Designing a minibinder for a bacterial HIT family protein

Target, a bacterial HIT family protein: MHTLVIAKRHVTDYFDLYQPELNAIQSMLKAQREQILAEDPAVRGFNVGINAGTDAGQTIFHVHVHLIPRREYDVADPRGGVRGVIPEKQKY

Starting binder: MKEKLRRKLRRIARKLRSRYRPTEDVIKIGGDFPLYREELRELAREEGKERWSKEELLEILAEFYEVAFGPPTESSEGIILIMYEALQ

Folding the sequences together gives this model.
């Protein structure tokens, strides 16, 4: 149940979003998190992420936010979380 | 896109729309993703295809976009590409 929350206005950069749009994104993320927790009791954690800029892996130039449900042992060692976008820096 | 195929796509999109209500500022994609995959596979089989080409799938997703989210805007291309990438 990987979810994408997408701004309706054409904006490339997450950092160019207006405050009402940021509020709407947050509200949608919270609602979707609650729905996922209700539907899948094995989910007890989430990653939230944005790729802002091509050097961060942005390939579609329209802002979207990833909500990634996580389950016990869906990777061998989840510690570090989003630091693992640079694999050698995942452990700290 | 042939008119008969377009009518089938719009029926699929209307069925799925009842499960999704966008807000004024944001669109959610997810939860319904497997349902699009199954409907798209079934429709491909009905059309005698093993799979849709990229061009065909983008046209299909543009039709789904219009039914679910309303008339195309300057944002439509980006959102349709996000939907396409989510199906890969």
């Amino acid at each position: 149940m990987h979810t994408l929350v997408i701004a309706k206005r054409h904006v490339t950069d997450y950092f160019d979003l207006y405050q009402p749009e940021l509020n709407a994104i947050q509200s949608m993320l919270k609602a979707q998190r609650e729905q996922i927790l209700a539907e899948d009791p094995a989910v007890r954690g989430f990653n939230v992420g944005i790729n802002a800029g091509t050097d961060a892996g942005q390939t579609i130039f329209h802002v979207h936010v990833h909500l990634i449900p996580r389950r016990e042992y869906d990777v061998a060692d989840p510690r570090g979380g989003v630091r693992g976008v640079i694999p050698e820096k995942q452990k700290y | 896109m042939k008119e008969k195929l377009r009518r089938k796509l719009r029926r699929i999109a209307r069925k799925l729309r009842s499960r999704y209500r966008p807000t004024e500022d944001v669109i959610k994609i997810g939860g319904d993703f497997p349902l699009y995959r199954e409907e798209l596979r079934e429709l491909a089989r009905e059309e005698g295809k093993e799979r849709w080409s990229k061009e065909e799938l983008l046209e299909i997703l543009a039709e789904f976009y219009e039914v679910a989210f309303g008339p195309p805007t300057e944002s439509s291309e980006g959102i349709i590409l996000i939907m396409y990438e989510a199906l890969q």

All structures and binding outcomes here are computed predictions, not measurements.

Problem. The starting binder, the first reference, receives Pro22 to Ile and Ser75 to Ala. Loop residue Pro22 grazes target Lys8; helical Ser75 rests against target His10 and hydrogen-bonds to the backbone of target Lys8 and His10. For predicted binding, is this an upgrade or a downgrade?

Solution. An upgrade, and it becomes the reference. Ile22 lies against target Lys8, Ala75 still meets target His10, and binder Arg21 reaches target Met28. Added nonpolar contact may outweigh the lost hydrogen bonds, though neither edit is tested alone.

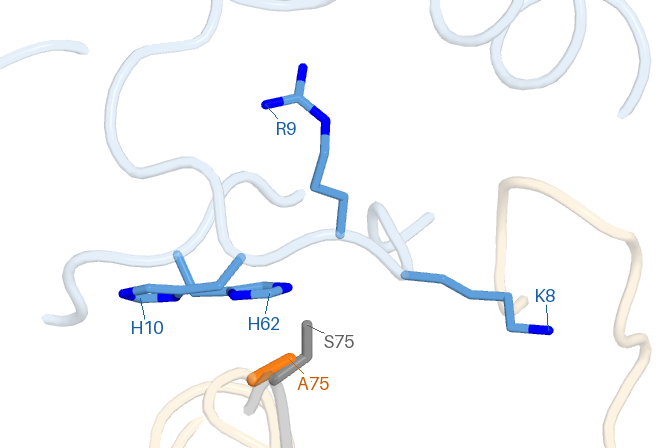
Ser75 to Ala near target Lys8, Arg9, His10 and His62, with the old side chain gray, the new orange and target residues blue. These views use one predicted model apiece and draw its polar contacts as dashes; the text follows the consensus of the predictions, so the two can differ.

Problem. The binder edits are Arg21 to Trp, Ile27 to Val and Ile29 to Gln. Arg21 touches target Met28. Ile27 and Ile29, in the binder's strand, pair backbones with target Ile6 and Leu4, their side chains meeting target Lys8 and Ile6 respectively. How does predicted binding compare with the reference?

Solution. It is far worse, and no reliable placement emerges. Polar glutamine may suit the greasy target Ile6 poorly, but any of the edits could be responsible.

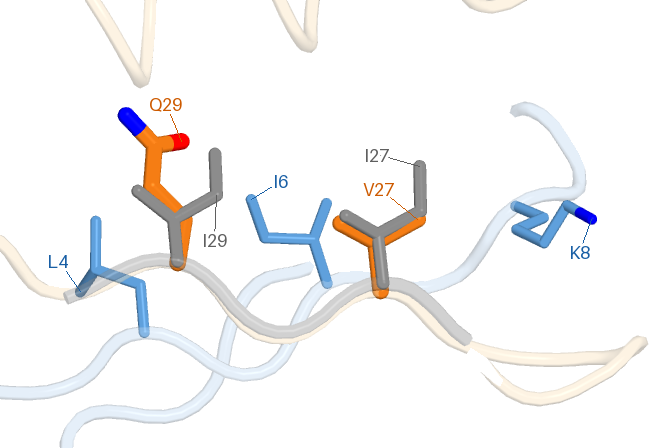
Ile27 to Val and Ile29 to Gln beside target Leu4, Ile6 and Lys8.

Problem. Binder Glu24, a loop residue that only brushes target Lys8, changes to Tyr. Does this do anything to predicted binding?

Solution. Yes, it weakens it greatly, leaving the binding position uncertain. So light a contact hardly explains this; perhaps the loop's shape or its charge near target Lys8 depends on glutamate.

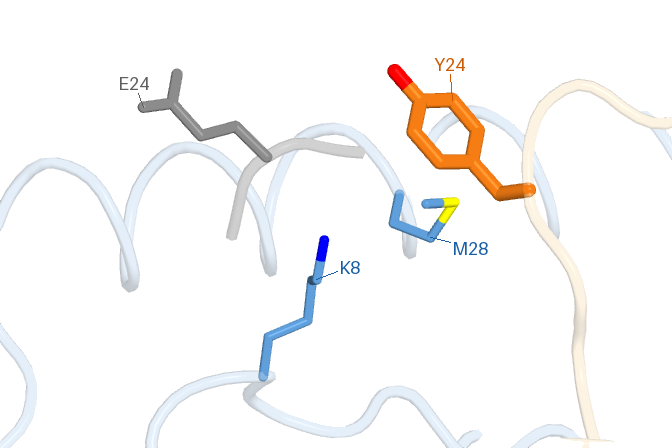
Glu24 to Tyr, laid onto the earlier design's pose, with target Lys8 and Met28.

Problem. The binder takes Asp25 to Asn, Ile27 to Ala and Lys28 to Leu. Asp25 pairs backbones with target Lys8 and sits against the like-charged target Glu21. Ile27 touches target Lys8, while Lys28 lies across target Thr3, Met28 and Gln32, hydrogen-bonding to the last. Is the effect on predicted affinity positive, negative or null?

Solution. Positive, and all three edits carry forward. Asn25 keeps its contacts without the charge repulsion, Ala27 settles against target Ile6, and Leu28 covers the same patch without the hydrogen bond. Binder Arg21 also bonds to target Gln35. Less repulsion and a greasier partner for target Met28 may both help.

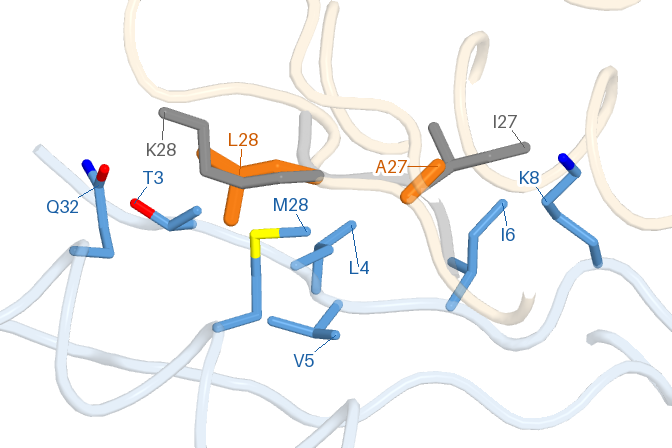
Lys28 to Leu and Ile27 to Ala with target Thr3 through Ile6, Lys8, Met28 and Gln32.

Problem. Binder Arg21, which touches target Met28 and hydrogen-bonds to target Gln35, changes to Lys. Is this design predicted to outperform the reference?

Solution. Yes, and it takes over as the reference. Lys21 leaves target Met28 and bonds to both target Gln32 and Gln35. Its compact charged tip probably fits these helix amides better.

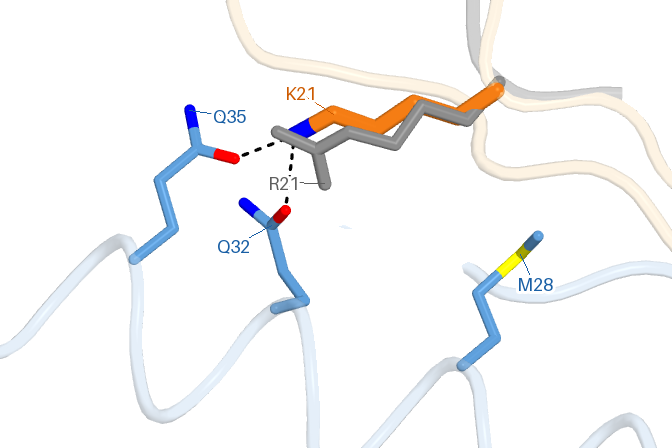
Arg21 to Lys with target Met28, Gln32 and Gln35.

Problem. The binder edits are Leu9 to Ile, Thr23 to Ser and Ile29 to Leu. Helical Leu9 has no lasting target contact, Thr23 makes a backbone hydrogen bond with target Lys8, and Ile29 meets target Leu4 and Ile6. Is this a predicted upgrade or downgrade?

Solution. A large downgrade. The contacts of all three survive, so they offer no explanation. Altered packing within the binder, or leucine's weaker preference for strands, might contribute.

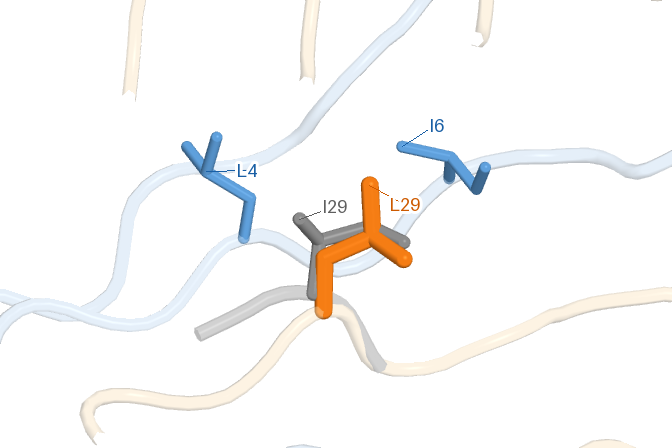
Ile29 to Leu beside target Leu4 and Ile6.

Problem. Binder Lys54, in the third helix and without steady target contact, changes to Arg. How does predicted binding compare with the reference?

Solution. It is comparable, so the reference stays. Arg54 likewise stays clear of the target and keeps the charge, which probably makes the edit harmless.

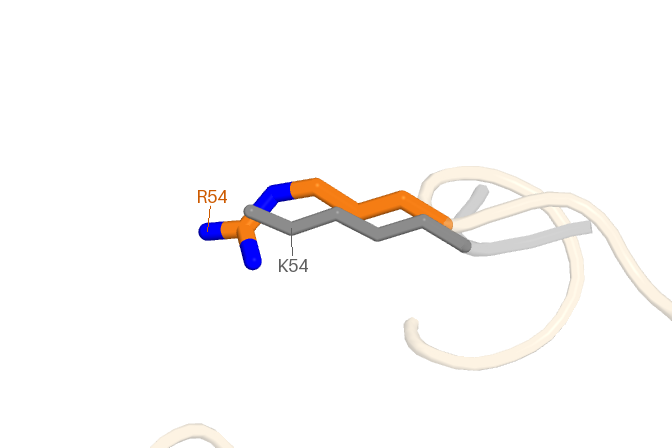
Lys54 to Arg, with no target residue near enough to draw.

Problem. The binder takes Ile22 to Met and Leu28 to Phe. Ile22 rests on target Lys8, and Leu28 on target Met28 and Gln32. Do these edits do anything to predicted binding?

Solution. Yes, they weaken it greatly. Met22 keeps its contact and Phe28 adds target Thr3, but binder Val26 and Ala27 lose target Ile6, and binder Lys21 loses its bond to target Gln32. The bulky ring may displace the strand.

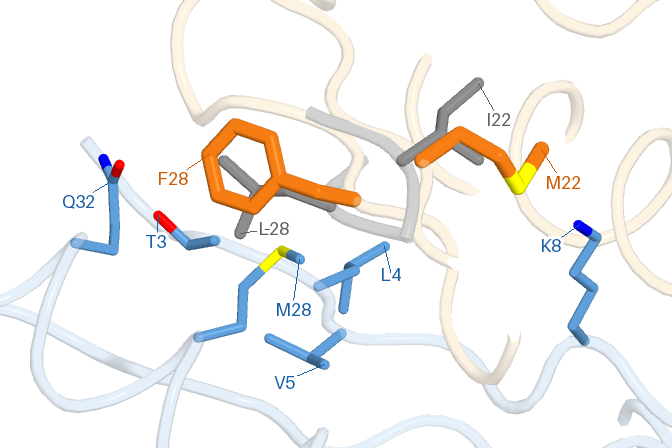
Leu28 to Phe and Ile22 to Met with target Thr3 through Val5, Lys8, Met28 and Gln32.

Problem. The binder edits are Leu28 to Ile, Ile29 to Val and Glu74 to Arg. Leu28 touches target Met28 and Gln32, Ile29 meets target Leu4 and Ile6, and loop residue Glu74 leans on target His10. Is the effect on predicted affinity positive, negative or null?

Solution. Negative. The contacts persist, and Ile28 adds target Thr3, so the cause is unclear. Valine may cover target Ile6 less fully, or arginine may suit the basic loop around target His10 poorly.

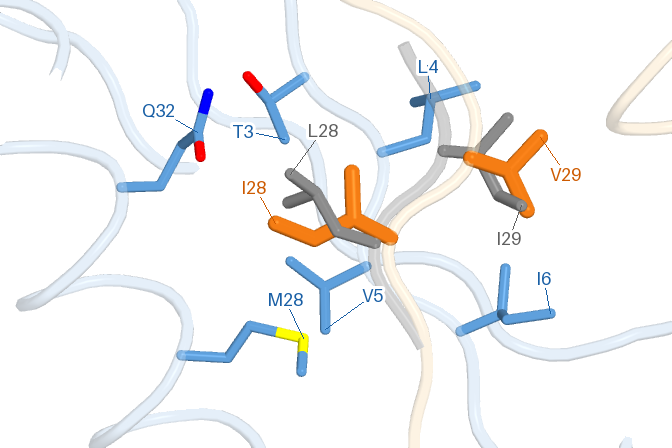
Leu28 to Ile and Ile29 to Val with target Thr3 through Ile6, Met28 and Gln32.

Problem. The binder takes Tyr20 to Met, Gly31 to Glu and Glu39 to Tyr. Gly31, just past the strand, skims target Thr3; the other two make no steady target contact. Is this design predicted to outperform the reference?

Solution. Yes, and it is the new reference. Glu31 hydrogen-bonds to target Gln35, binder Leu28 gains target Thr3, and binder Ile29 adds side-chain contact with target Leu4, though binder Lys21 releases target Gln32. Glu31 may anchor the strand's end, but Met20 and Tyr39 could help indirectly.

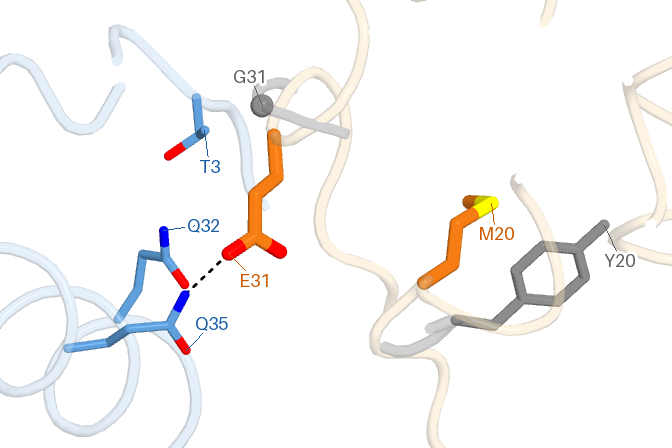
Gly31 to Glu and Tyr20 to Met with target Thr3, Gln32 and Gln35.

Problem. The binder edits are Leu28 to Phe and Glu31 to Asp. Leu28 covers target Thr3, Met28 and Gln32, and Glu31 bonds to target Gln35. Is this a predicted upgrade or downgrade?

Solution. A large downgrade. The shorter Asp31 meets target Met1 instead of Gln35. Phe28 adds target Leu4, but binder Val26 and Ala27 again lose target Ile6, reinforcing the suspicion that the ring is too big.

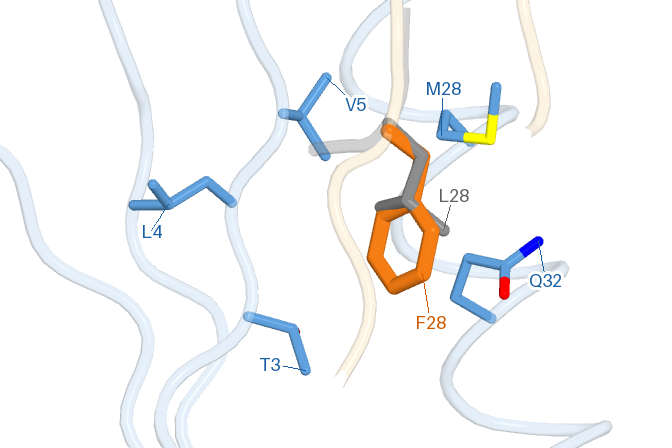
Leu28 to Phe with target Thr3 through Val5, Met28 and Gln32.

Problem. The binder takes Thr23 to Ser and Ile82 to Ala. Thr23 makes a backbone bond with target Lys8; Ile82, in the last helix, nestles among target Ile6, Ile60, His62 and His64. How does predicted binding compare with the reference?

Solution. It is worse. Ser23 keeps the bond, but Ala82 only grazes the target, and the binder's strand loses side-chain contacts with target Leu4 and Ile6. Alanine probably leaves this hollow underfilled.

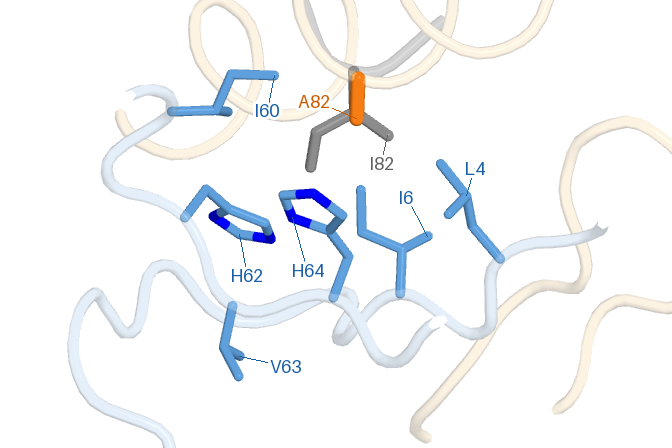
Ile82 to Ala with target Leu4, Ile6, Ile60 and His62 through His64.

Problem. The binder edits are Lys21 to Ile, Glu24 to Asp and Glu31 to Leu. Lys21 and Glu31 both hydrogen-bond to target Gln35, and Glu24 now makes a backbone bond with target Lys8. Do these edits do anything to predicted binding?

Solution. Yes, they weaken it greatly. Ile21 touches target Met28, Asp24 just brushes target Lys8, and Leu31 pairs backbones with target His2 and touches target Leu4. These contacts apparently cannot replace the three lost hydrogen bonds.

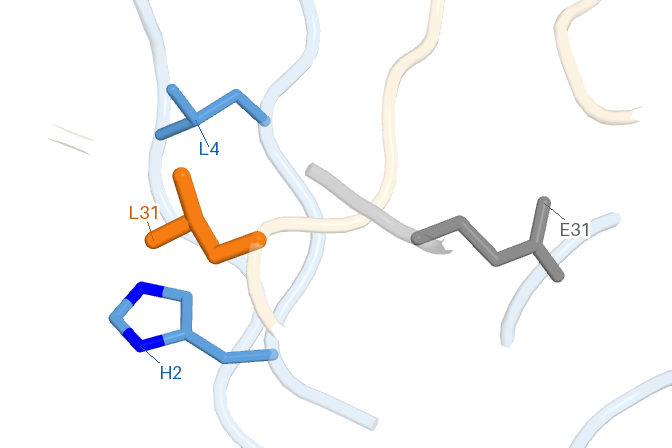
Glu31 to Leu with target His2 and Leu4, the old binder laid onto the new pose.

Problem. The binder takes Val26 to Pro and Glu74 to Ile. Val26, in the strand, sits among target Val5, Ile6, Ala24 and Met28, while Glu74 touches target His10. Is the effect on predicted affinity positive, negative or null?

Solution. Strongly negative. Ile74 still meets target His10, but Pro26 trades target Ile6 for Ile25, and binder Ile22, Ala27 and Ile29 each lose a contact. Proline's rigid backbone likely distorts the strand.

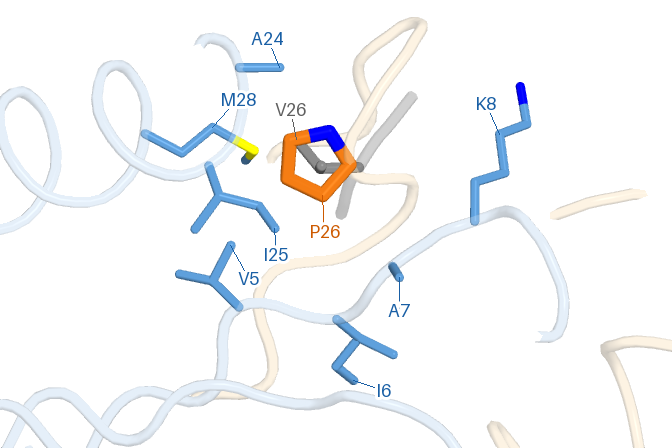
Val26 to Pro with target Val5 through Lys8, Ala24, Ile25 and Met28.

Problem. The binder edits are Leu28 to Ser and Phe69 to Ile. Leu28 spans target Thr3, Met28 and Gln32; helical Phe69 lightly touches target Ile6. Is this design predicted to outperform the reference?

Solution. No, it falls far short. Ser28 retains only target Met28, Ile69 skims target Lys8, and binder Glu31 loses target Gln35. Serine seems too small and polar for this patch, although losing Phe69 could also unsettle the binder's core.

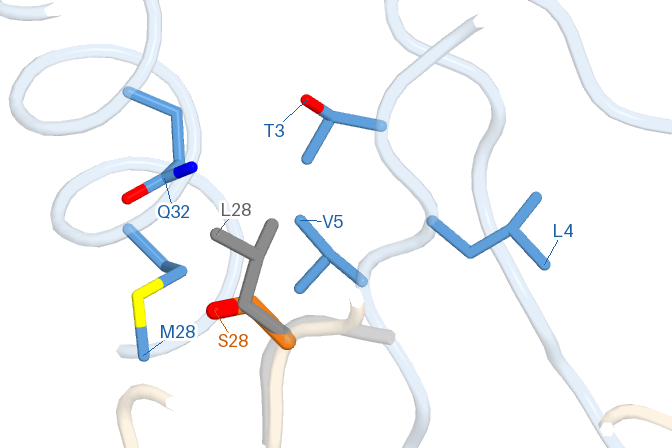
Leu28 to Ser with target Thr3 through Val5, Met28 and Gln32.

Problem. The binder takes Glu24 to Lys, Asn25 to Met and Ile82 to His. Glu24 and Asn25 make backbone bonds with target Lys8, Asn25 also touches target Glu21, and Ile82 contacts target Ile6, Ile60, His62 and His64. Is this a predicted upgrade or downgrade?

Solution. A large downgrade, with no dependable docking. A positive charge near target Lys8 and a polar ring against the target's isoleucines are plausible causes, but the edits cannot be separated.

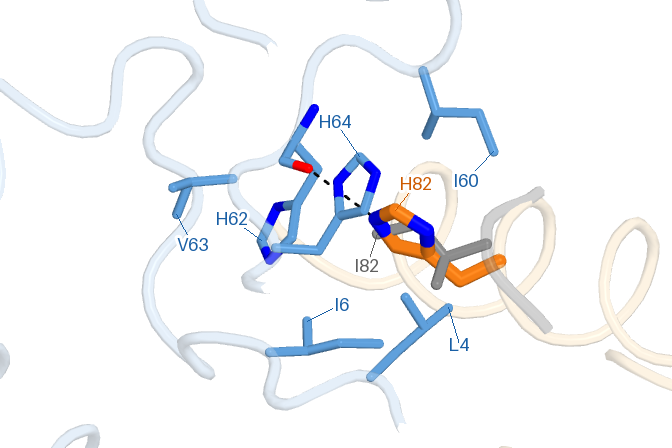
Ile82 to His with target Leu4, Ile6, Ile60 and His62 through His64.

The best design is the reference that added Met20, Glu31 and Tyr39. It has a confidently modelled interface and is predicted to bind far better than the start.

Final binder: MKEKLRRKLRRIARKLRSRMKITENVALIGEDFPLYREYLRELAREEGKERWSKEELLEILAEFYEVAFGPPTEASEGIILIMYEALQ

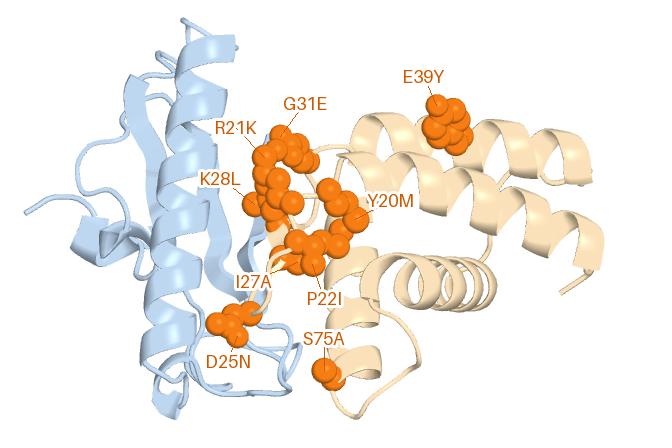
The final complex, target pale blue and binder pale orange, with side chains changed from the start as orange spheres.

The predictions favor a binder strand paired with target Leu4 and Ile6, carrying nonpolar side chains of fitting size: Val26, small Ala27, Leu28 against target Met28, and Ile29. Binder Lys21 and Glu31 supply long polar side chains that reach target Gln35. Around target Lys8, they favor binder Ile22, Thr23 and Glu24, with neutral Asn25 beside target Glu21. On the last helix, binder Ala75 meets target His10, while Ile79, Leu81 and especially Ile82 cover the patch around target Ile6, Ile60 and His62.

The predictions disfavor tyrosine at binder position 24. With less certainty, since these edits come in groups, they also argue against proline in the strand, an aromatic or tiny residue at 28, replacing Ile29, shortening Glu31 or making it nonpolar, and a small or polar residue at 82.